# A nanobody against a Helicobacter DUF448 protein

The starting design is a nanobody that sits across a helix and the following loop of its target, a DUF448 domain-containing protein from Helicobacter. All structures and changes in binding described here come from computation, and none has been checked by measurement.

Target sequence: MRNPKQTRMCIACRKRFHQSLILRLQAREAVLCVFSGSGRSFYVCKECQANPKTLKSITKRYKILEVSEGVNTIWKK

Starting nanobody: QVQLQESGGGLVQPGGSLRLSCAASGTTEGLYLAGWYRQAPGKERELVASIADESITRYAESVEGRFTISRDNVKNTLYLQMNSLKPEDTAMYYCRDHFTNSWGQGTQVTVSS

Backbone model:
């Protein structure tokens, strides 16, 4: 395992990944966005991005009603 | 590839009603996170209504109480019931699937005497 300060937990599977290998997101005004540098954020690993249930659970948890173009571009399906 | 086809637009008098439909094909998850947008001449495209789960919906303030978004998961079809239509509702209406970022070609709604 790498330095724990550089790992982040995927909110879907609860496994830890190096921060360079995991997608950092935020919910802004009911829009799912790529993290923009400030505010509360969360992380989703590549495996969980490929699971259709992951986006569904995120939508319910963070009350998402739209997905930004940035997320649509990088979300692994 | 998800393909979206809107229908149900037309010319209607103020106070009238229309029901828009958006049929989806090629989807593996259906229209789980989807919405209706509209664009009037000279204006930016704006969100009208979104649906993520049968219990989670959101409406633009200008249409709340008059429009209802719904989804038929068996037919993979998104609906917009538009009641008490006003001239300012005149626009091209588009269906969007947020998961795949797919858009339909649009259906015109014109509210005029």

Numbering runs sequentially along each chain, without an antibody scheme. The binder's Y32, L33 and F99 cover the target helix at L55, K56 and T59. Its L33, S50, I56 and R58 surround target L65 in the loop, while Y37, L47 and H98 meet target E66. Each design is compared with the baseline, the best design so far.

## CDR1 and its neighbours

Following E29->I in CDR1, the binder is predicted to bind about as strongly as before. Isoleucine rests against target P52 just as glutamate did, suggesting that this contact needs no charge. The baseline stays.

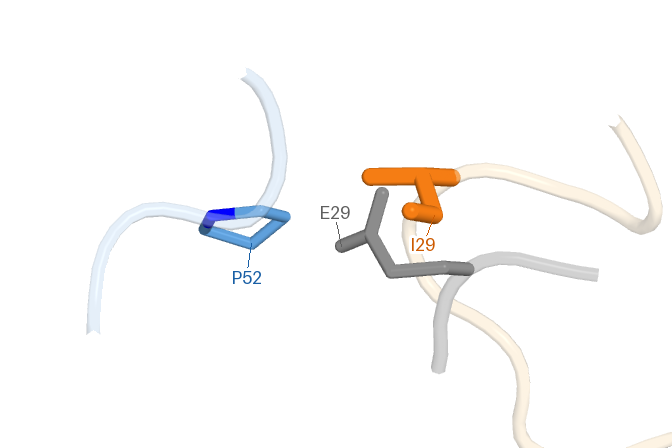
The binder's E29->I beside target P52, with the old side chain gray, the new one orange and target residues blue, as in every close-up. Dashes in these pictures mark polar contacts in a single prediction; only those that persist from model to model count as bonds in the text.

The pair L33->T in CDR1 and I56->L in CDR2 probably costs affinity, and is dropped. In the baseline, L33 touches target T59, I64 and L65, and I56 touches K60 and L65. The variant cannot be placed reliably. Shorter, more polar threonine may cover this patch poorly, but either change could be responsible.

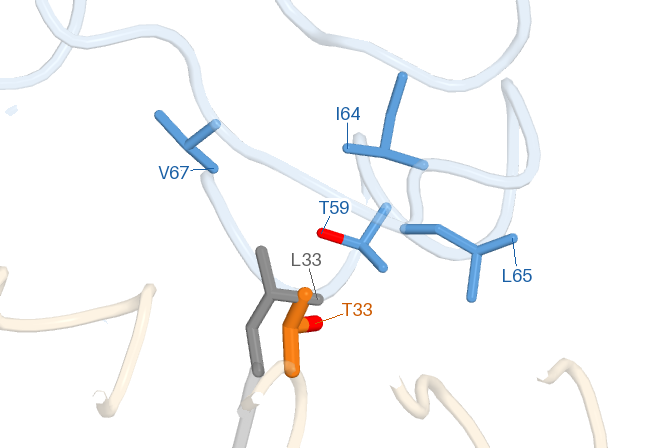
The binder's L33->T with target T59, I64, L65 and V67.

With Y32->T, predicted affinity is retained, and the baseline stands. Tyrosine lay against target K56 and T59 and hydrogen-bonded to the K56 backbone, whereas threonine only grazes K56. The binder's E29 now reaches K56 and its F99 reaches K56 and T59, which may compensate.

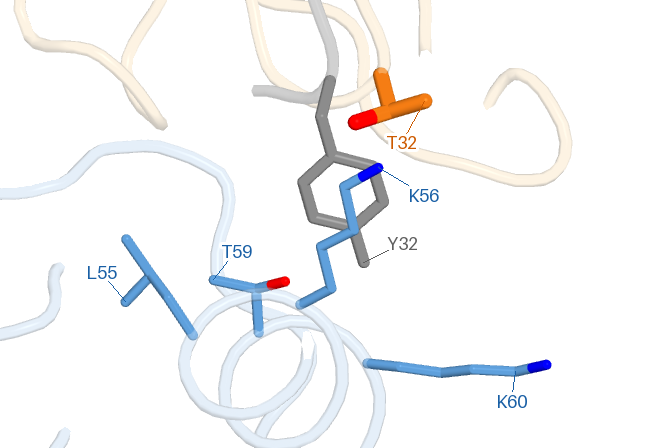
The binder's Y32->T with target L55, K56, T59 and K60.

Together, Y32->R, S50->V and I56->W lower predicted affinity sharply and are discarded. No dependable pose emerges. Arginine brings positive charge toward target K56, valine removes the hydroxyl that bonded to the target L65 backbone, and tryptophan adds bulk near K60 and L65. Their effects cannot be separated here.

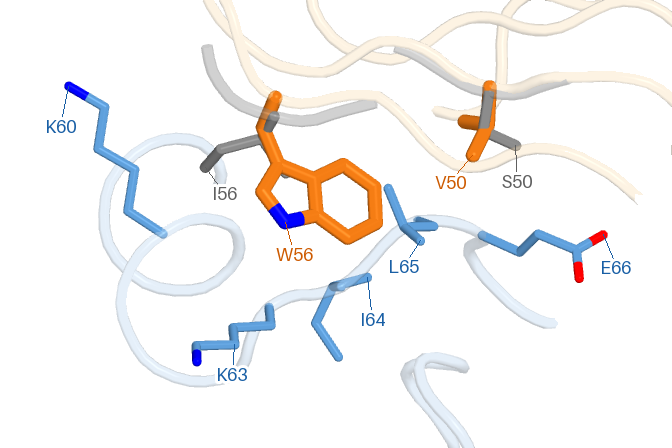
The binder's I56->W and S50->V, laid onto the earlier pose, with target K60, K63, I64, L65 and E66.

After Y32->E and the CDR3 change F99->Q, modelled binding is about the same, so neither is kept. Glutamate trades the ring's contacts for a salt bridge with target K56. Glutamine touches target L55, as phenylalanine did, and hydrogen-bonds to the P52 backbone, while its own backbone bonds to K77. Polar contacts seem able to replace aromatic packing here.

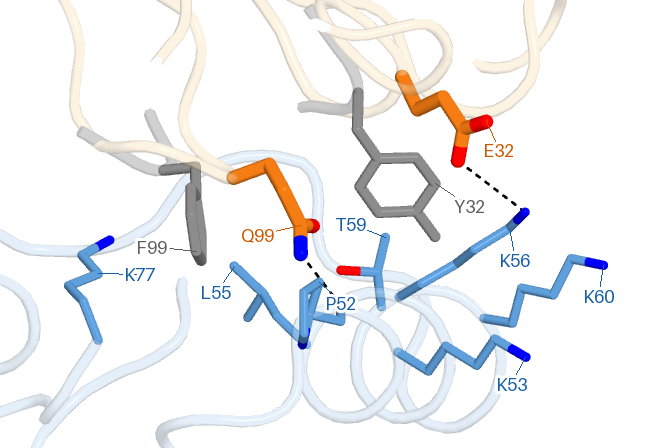
The binder's F99->Q and Y32->E with target residues including P52, L55, K56 and K77.

## Along the target loop

On its own, S50->V probably makes no real difference to affinity, and the baseline holds. Valine loses the hydrogen bond to the target L65 backbone but stays against that residue. Nearby bonds rearrange: binder H98 switches from target V67 to L65 and E66, and binder R96 pairs with E66 as Y37 lets go. Valine alone therefore seems unlikely to explain the earlier triple change's loss.

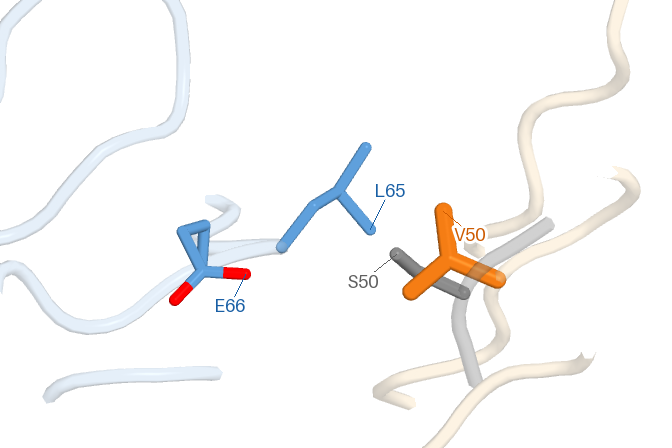
The binder's S50->V with target L65 and E66.

With H98->M in CDR3, predicted affinity improves greatly, and this design becomes the baseline. Methionine keeps histidine's contacts with target E66 and V67. The hydrogen bond to the V67 backbone gives way to one from the binder's backbone to target N72, and framework W103 gains a bond to target E69. A flexible, nonpolar chain may fit this stretch better than a polar ring.

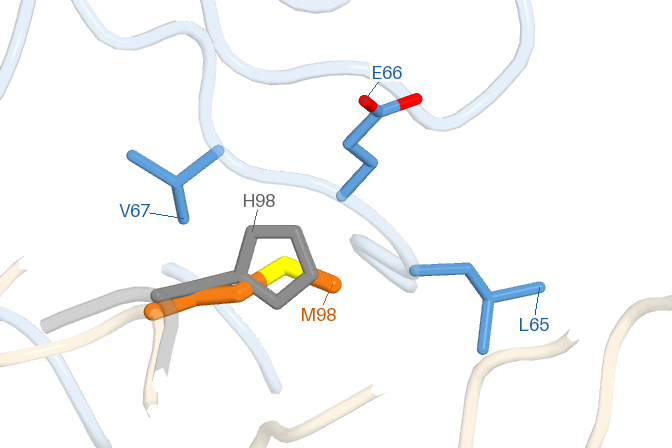
The binder's H98->M with target L65, E66 and V67.

Combining D53->N, I56->V and R96->L cuts predicted affinity heavily, so all are dropped. Asparagine gives up the salt bridge that D53 makes with target K60 in this baseline, and leucine loses R96's hydrogen bonds to the target V67 backbone and N72. Valine does sit against target L65, but binder M98 and N101 lose contacts. The missing polar links are plausible causes, though none is isolated.

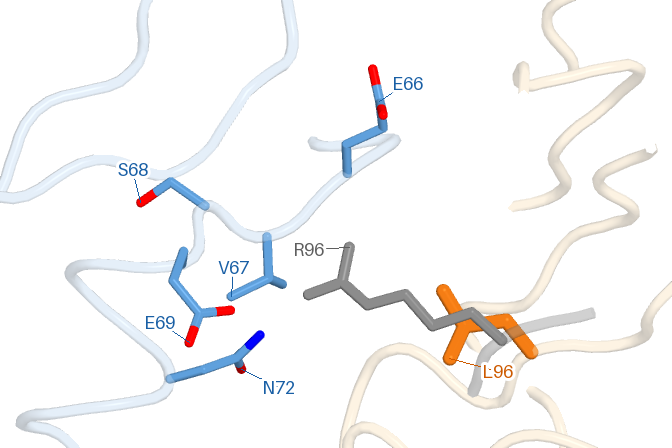
The binder's R96->L with target E66, V67, S68, E69 and N72.

Following S50->W and A52->F in CDR2, the binder is expected to bind far more weakly, and the baseline stays. Serine bonded to the target L65 backbone, and alanine just brushed I64 and L65. The variant has no trustworthy pose, perhaps because large rings cannot fit so close to the loop.

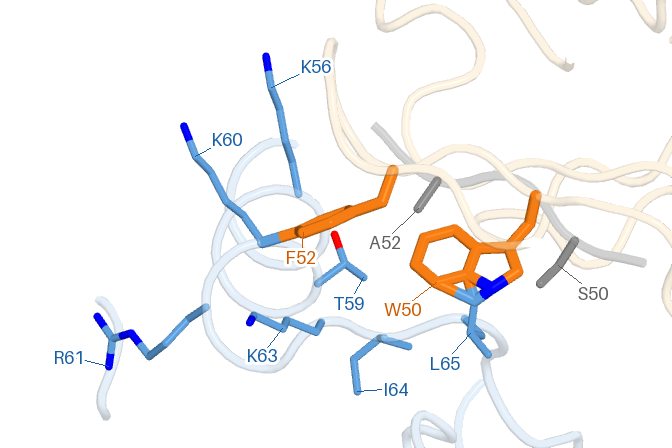
The binder's A52->F and S50->W with target residues including T59, K60, I64 and L65.

The likely result of L33->A with A52->W is a large loss of affinity, and the pair is set aside. Again the binder's position is uncertain. Alanine removes most of the side chain that covered target T59 and L65, and tryptophan may crowd the loop instead of filling the gap.

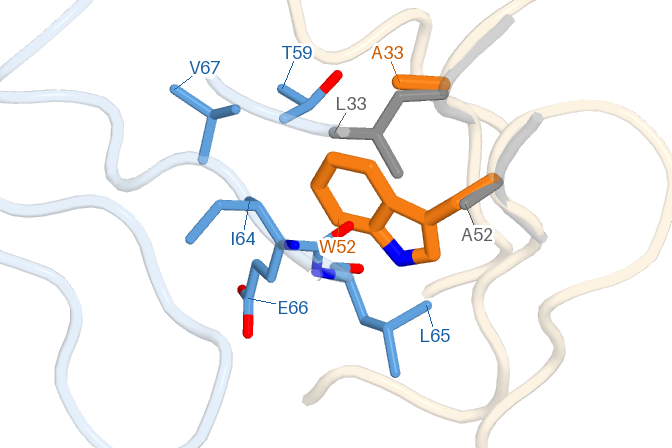
The binder's A52->W and L33->A, laid onto the earlier pose, with target T59 and I64 through V67.

## Between the helix and the loop

With R58->H in CDR2 and F99->W, predicted affinity falls, and neither is kept. Histidine still touches target L65 but lacks arginine's hydrogen bond to the backbone of the target's E29. Tryptophan keeps target L55 but leaves K56 and T59 for P52, and binder L33 also loses T59. The lost bond or the thinner cover on the helix could be responsible.

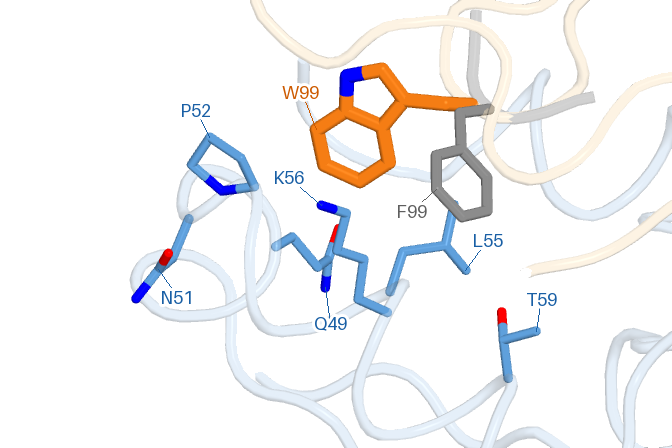
The binder's F99->W with target residues including P52, L55, K56 and T59.

The pair D53->E and F99->Y leaves predicted affinity essentially unchanged, so the baseline holds. Glutamate preserves the salt bridge to target K60. Tyrosine keeps the contacts with target L55, K56 and T59 and adds a hydrogen bond to T59. Binder M98, N101 and W103 lose bonds to target N72 or E69, possibly offsetting that addition.

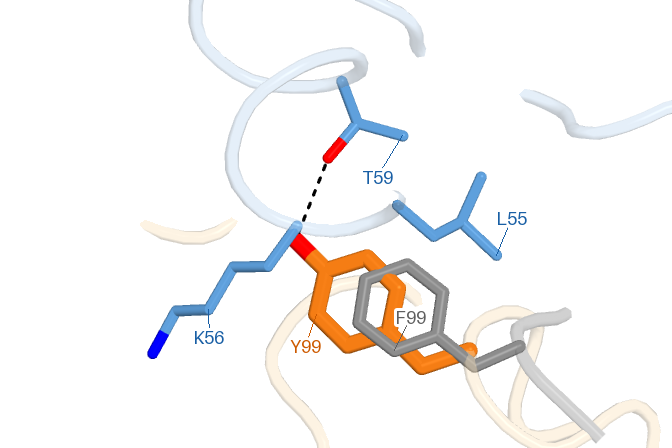
The binder's F99->Y with target L55, K56 and T59.

After L33->Q and D53->G, modelled binding is far weaker, and both are dropped. No pose can be assigned with confidence. Glutamine puts a polar group where leucine met target T59 and L65, and glycine cannot form the salt bridge to target K60. Either could matter.

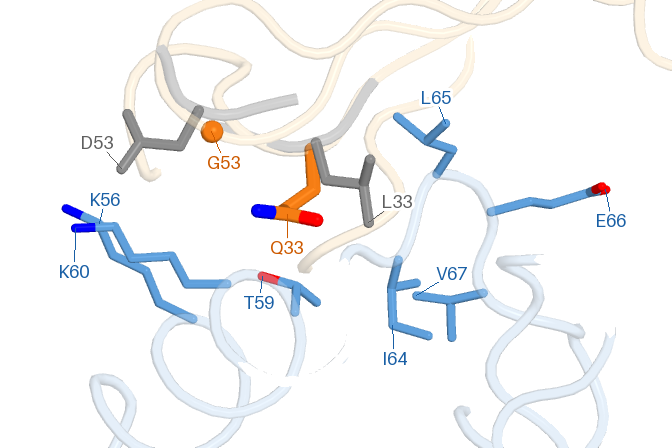
The binder's L33->Q and D53->G, laid onto the earlier pose, with target residues including T59, K60 and L65.

## CDR3 and the flanking contacts

R96->Y alone probably brings a large loss of affinity, and arginine stays. Tyrosine still hydrogen-bonds to target N72, but no longer to the V67 backbone. Framework Y37 and L47 lose target E66, and the M98 backbone loses N72. Arginine's reach and positive charge appear to hold this acidic region of the interface together, a role neither tyrosine nor leucine seems to fill.

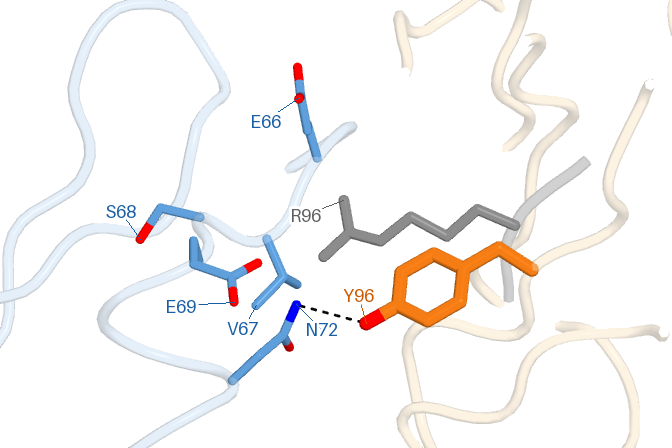
The binder's R96->Y with target E66, V67, S68, E69 and N72.

With Y32->F and M98->V, predicted affinity drops steeply, and the baseline remains. Phenylalanine keeps target K56 and adds T59. Valine still touches target E66 and V67, but the backbone bond to N72 disappears. Binder S50 and R96 lose their bonds to the loop's backbone, R96 turns to E66, and L47 comes away. Short, branched valine may seat CDR3 differently, although it is not tested alone.

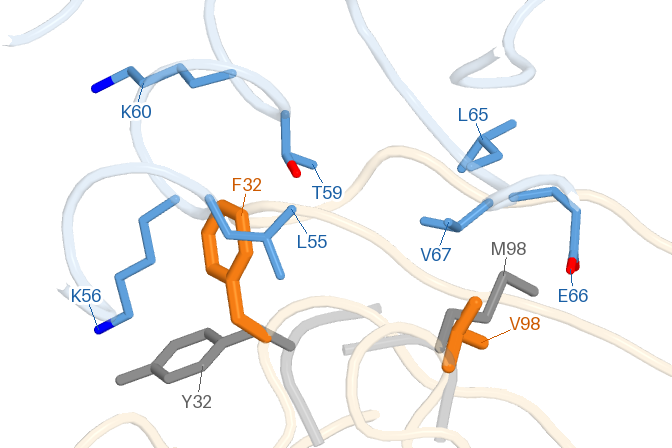
The binder's M98->V and Y32->F with target residues including K56, T59, E66 and V67.

Together, E29->D and I56->R raise predicted affinity and form the new baseline. Binder E29 only skimmed target P52, and aspartate makes no lasting contact. Where isoleucine grazed target L65, arginine lies along K63 and L65 and hydrogen-bonds to the backbone of T59, K63 and I64. Arginine suits the carbonyls typically exposed at a helix end, making it the likelier contributor, though the changes are not separated.

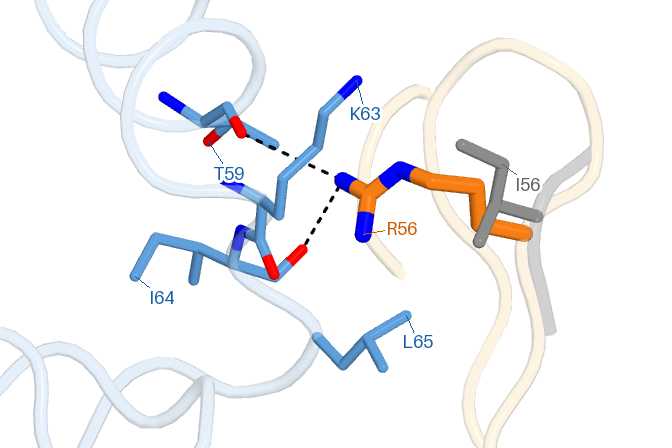
The binder's I56->R with target T59, K63, I64 and L65.

Following Y32->F, A52->N and F99->L, the binder is predicted to bind more strongly, and all are kept. Phenylalanine retains target K56 and K60 but gives up T59, which L99 and L33 now cover. Leucine also keeps target L55 and K56, and asparagine settles against L65, which alanine only brushed. Binder D29 gains a salt bridge to target K56, while R56 loses its bonds to T59 and K63. No single change can take the credit, but F32's presence here points toward M98->V as the earlier liability.

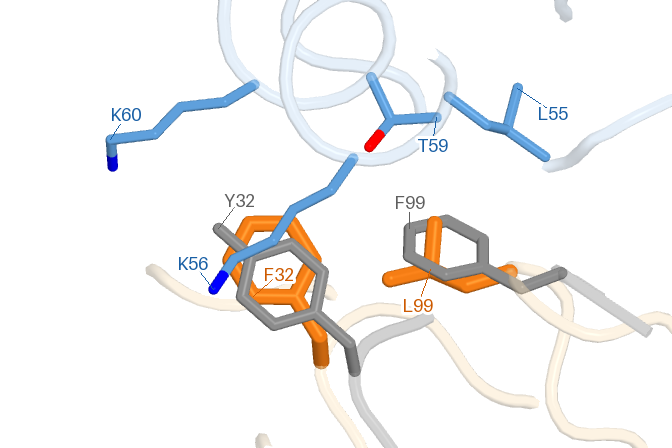
The binder's F99->L and Y32->F with target L55, K56, T59 and K60.

## What the target wants

The best design carries E29->D, Y32->F, A52->N, I56->R, H98->M and F99->L. Its modelled interface is confident, and its predicted binding is far stronger than at the start.

Final nanobody: QVQLQESGGGLVQPGGSLRLSCAASGTTDGLFLAGWYRQAPGKERELVASINDESRTRYAESVEGRFTISRDNVKNTLYLQMNSLKPEDTAMYYCRDMLTNSWGQGTQVTVSS

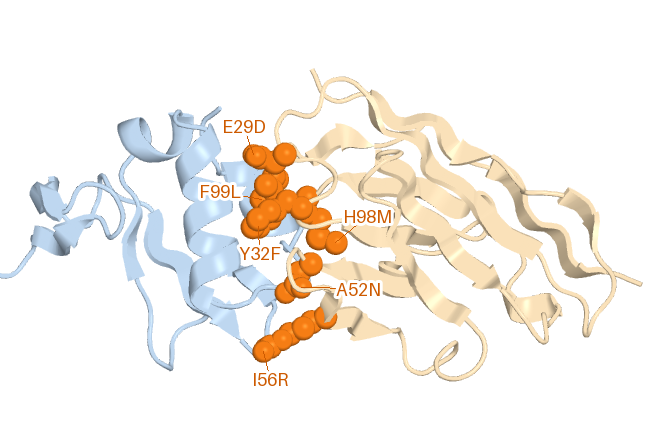
The whole final complex, with the target pale blue, the binder pale orange and side chains that differ from the start as orange spheres.

The predictions most clearly favor binder M98 against target E66 and V67, and R96 bonding to the V67 backbone and N72, since single changes support both. They also favor keeping L33 over target T59, I64 and L65, although it is only ever replaced alongside other changes. Around this core, acidic binder residues D29, D53 and E54 meet target K56, K60 and K63, while framework Y37 and R45 meet target E66 and E69.

Binder positions 32 and 99 accept varied chemistry against the helix, with phenylalanine and leucine in the best design. Arginine at 56 accompanies a predicted gain, though its contacts do not persist. Small or modest side chains suit 50 and 52. The predictions argue against replacing R96 and, less directly, against large rings at 50, 52 or 56, a small or polar residue at 33, valine at 98, and losing the negative charge at 53.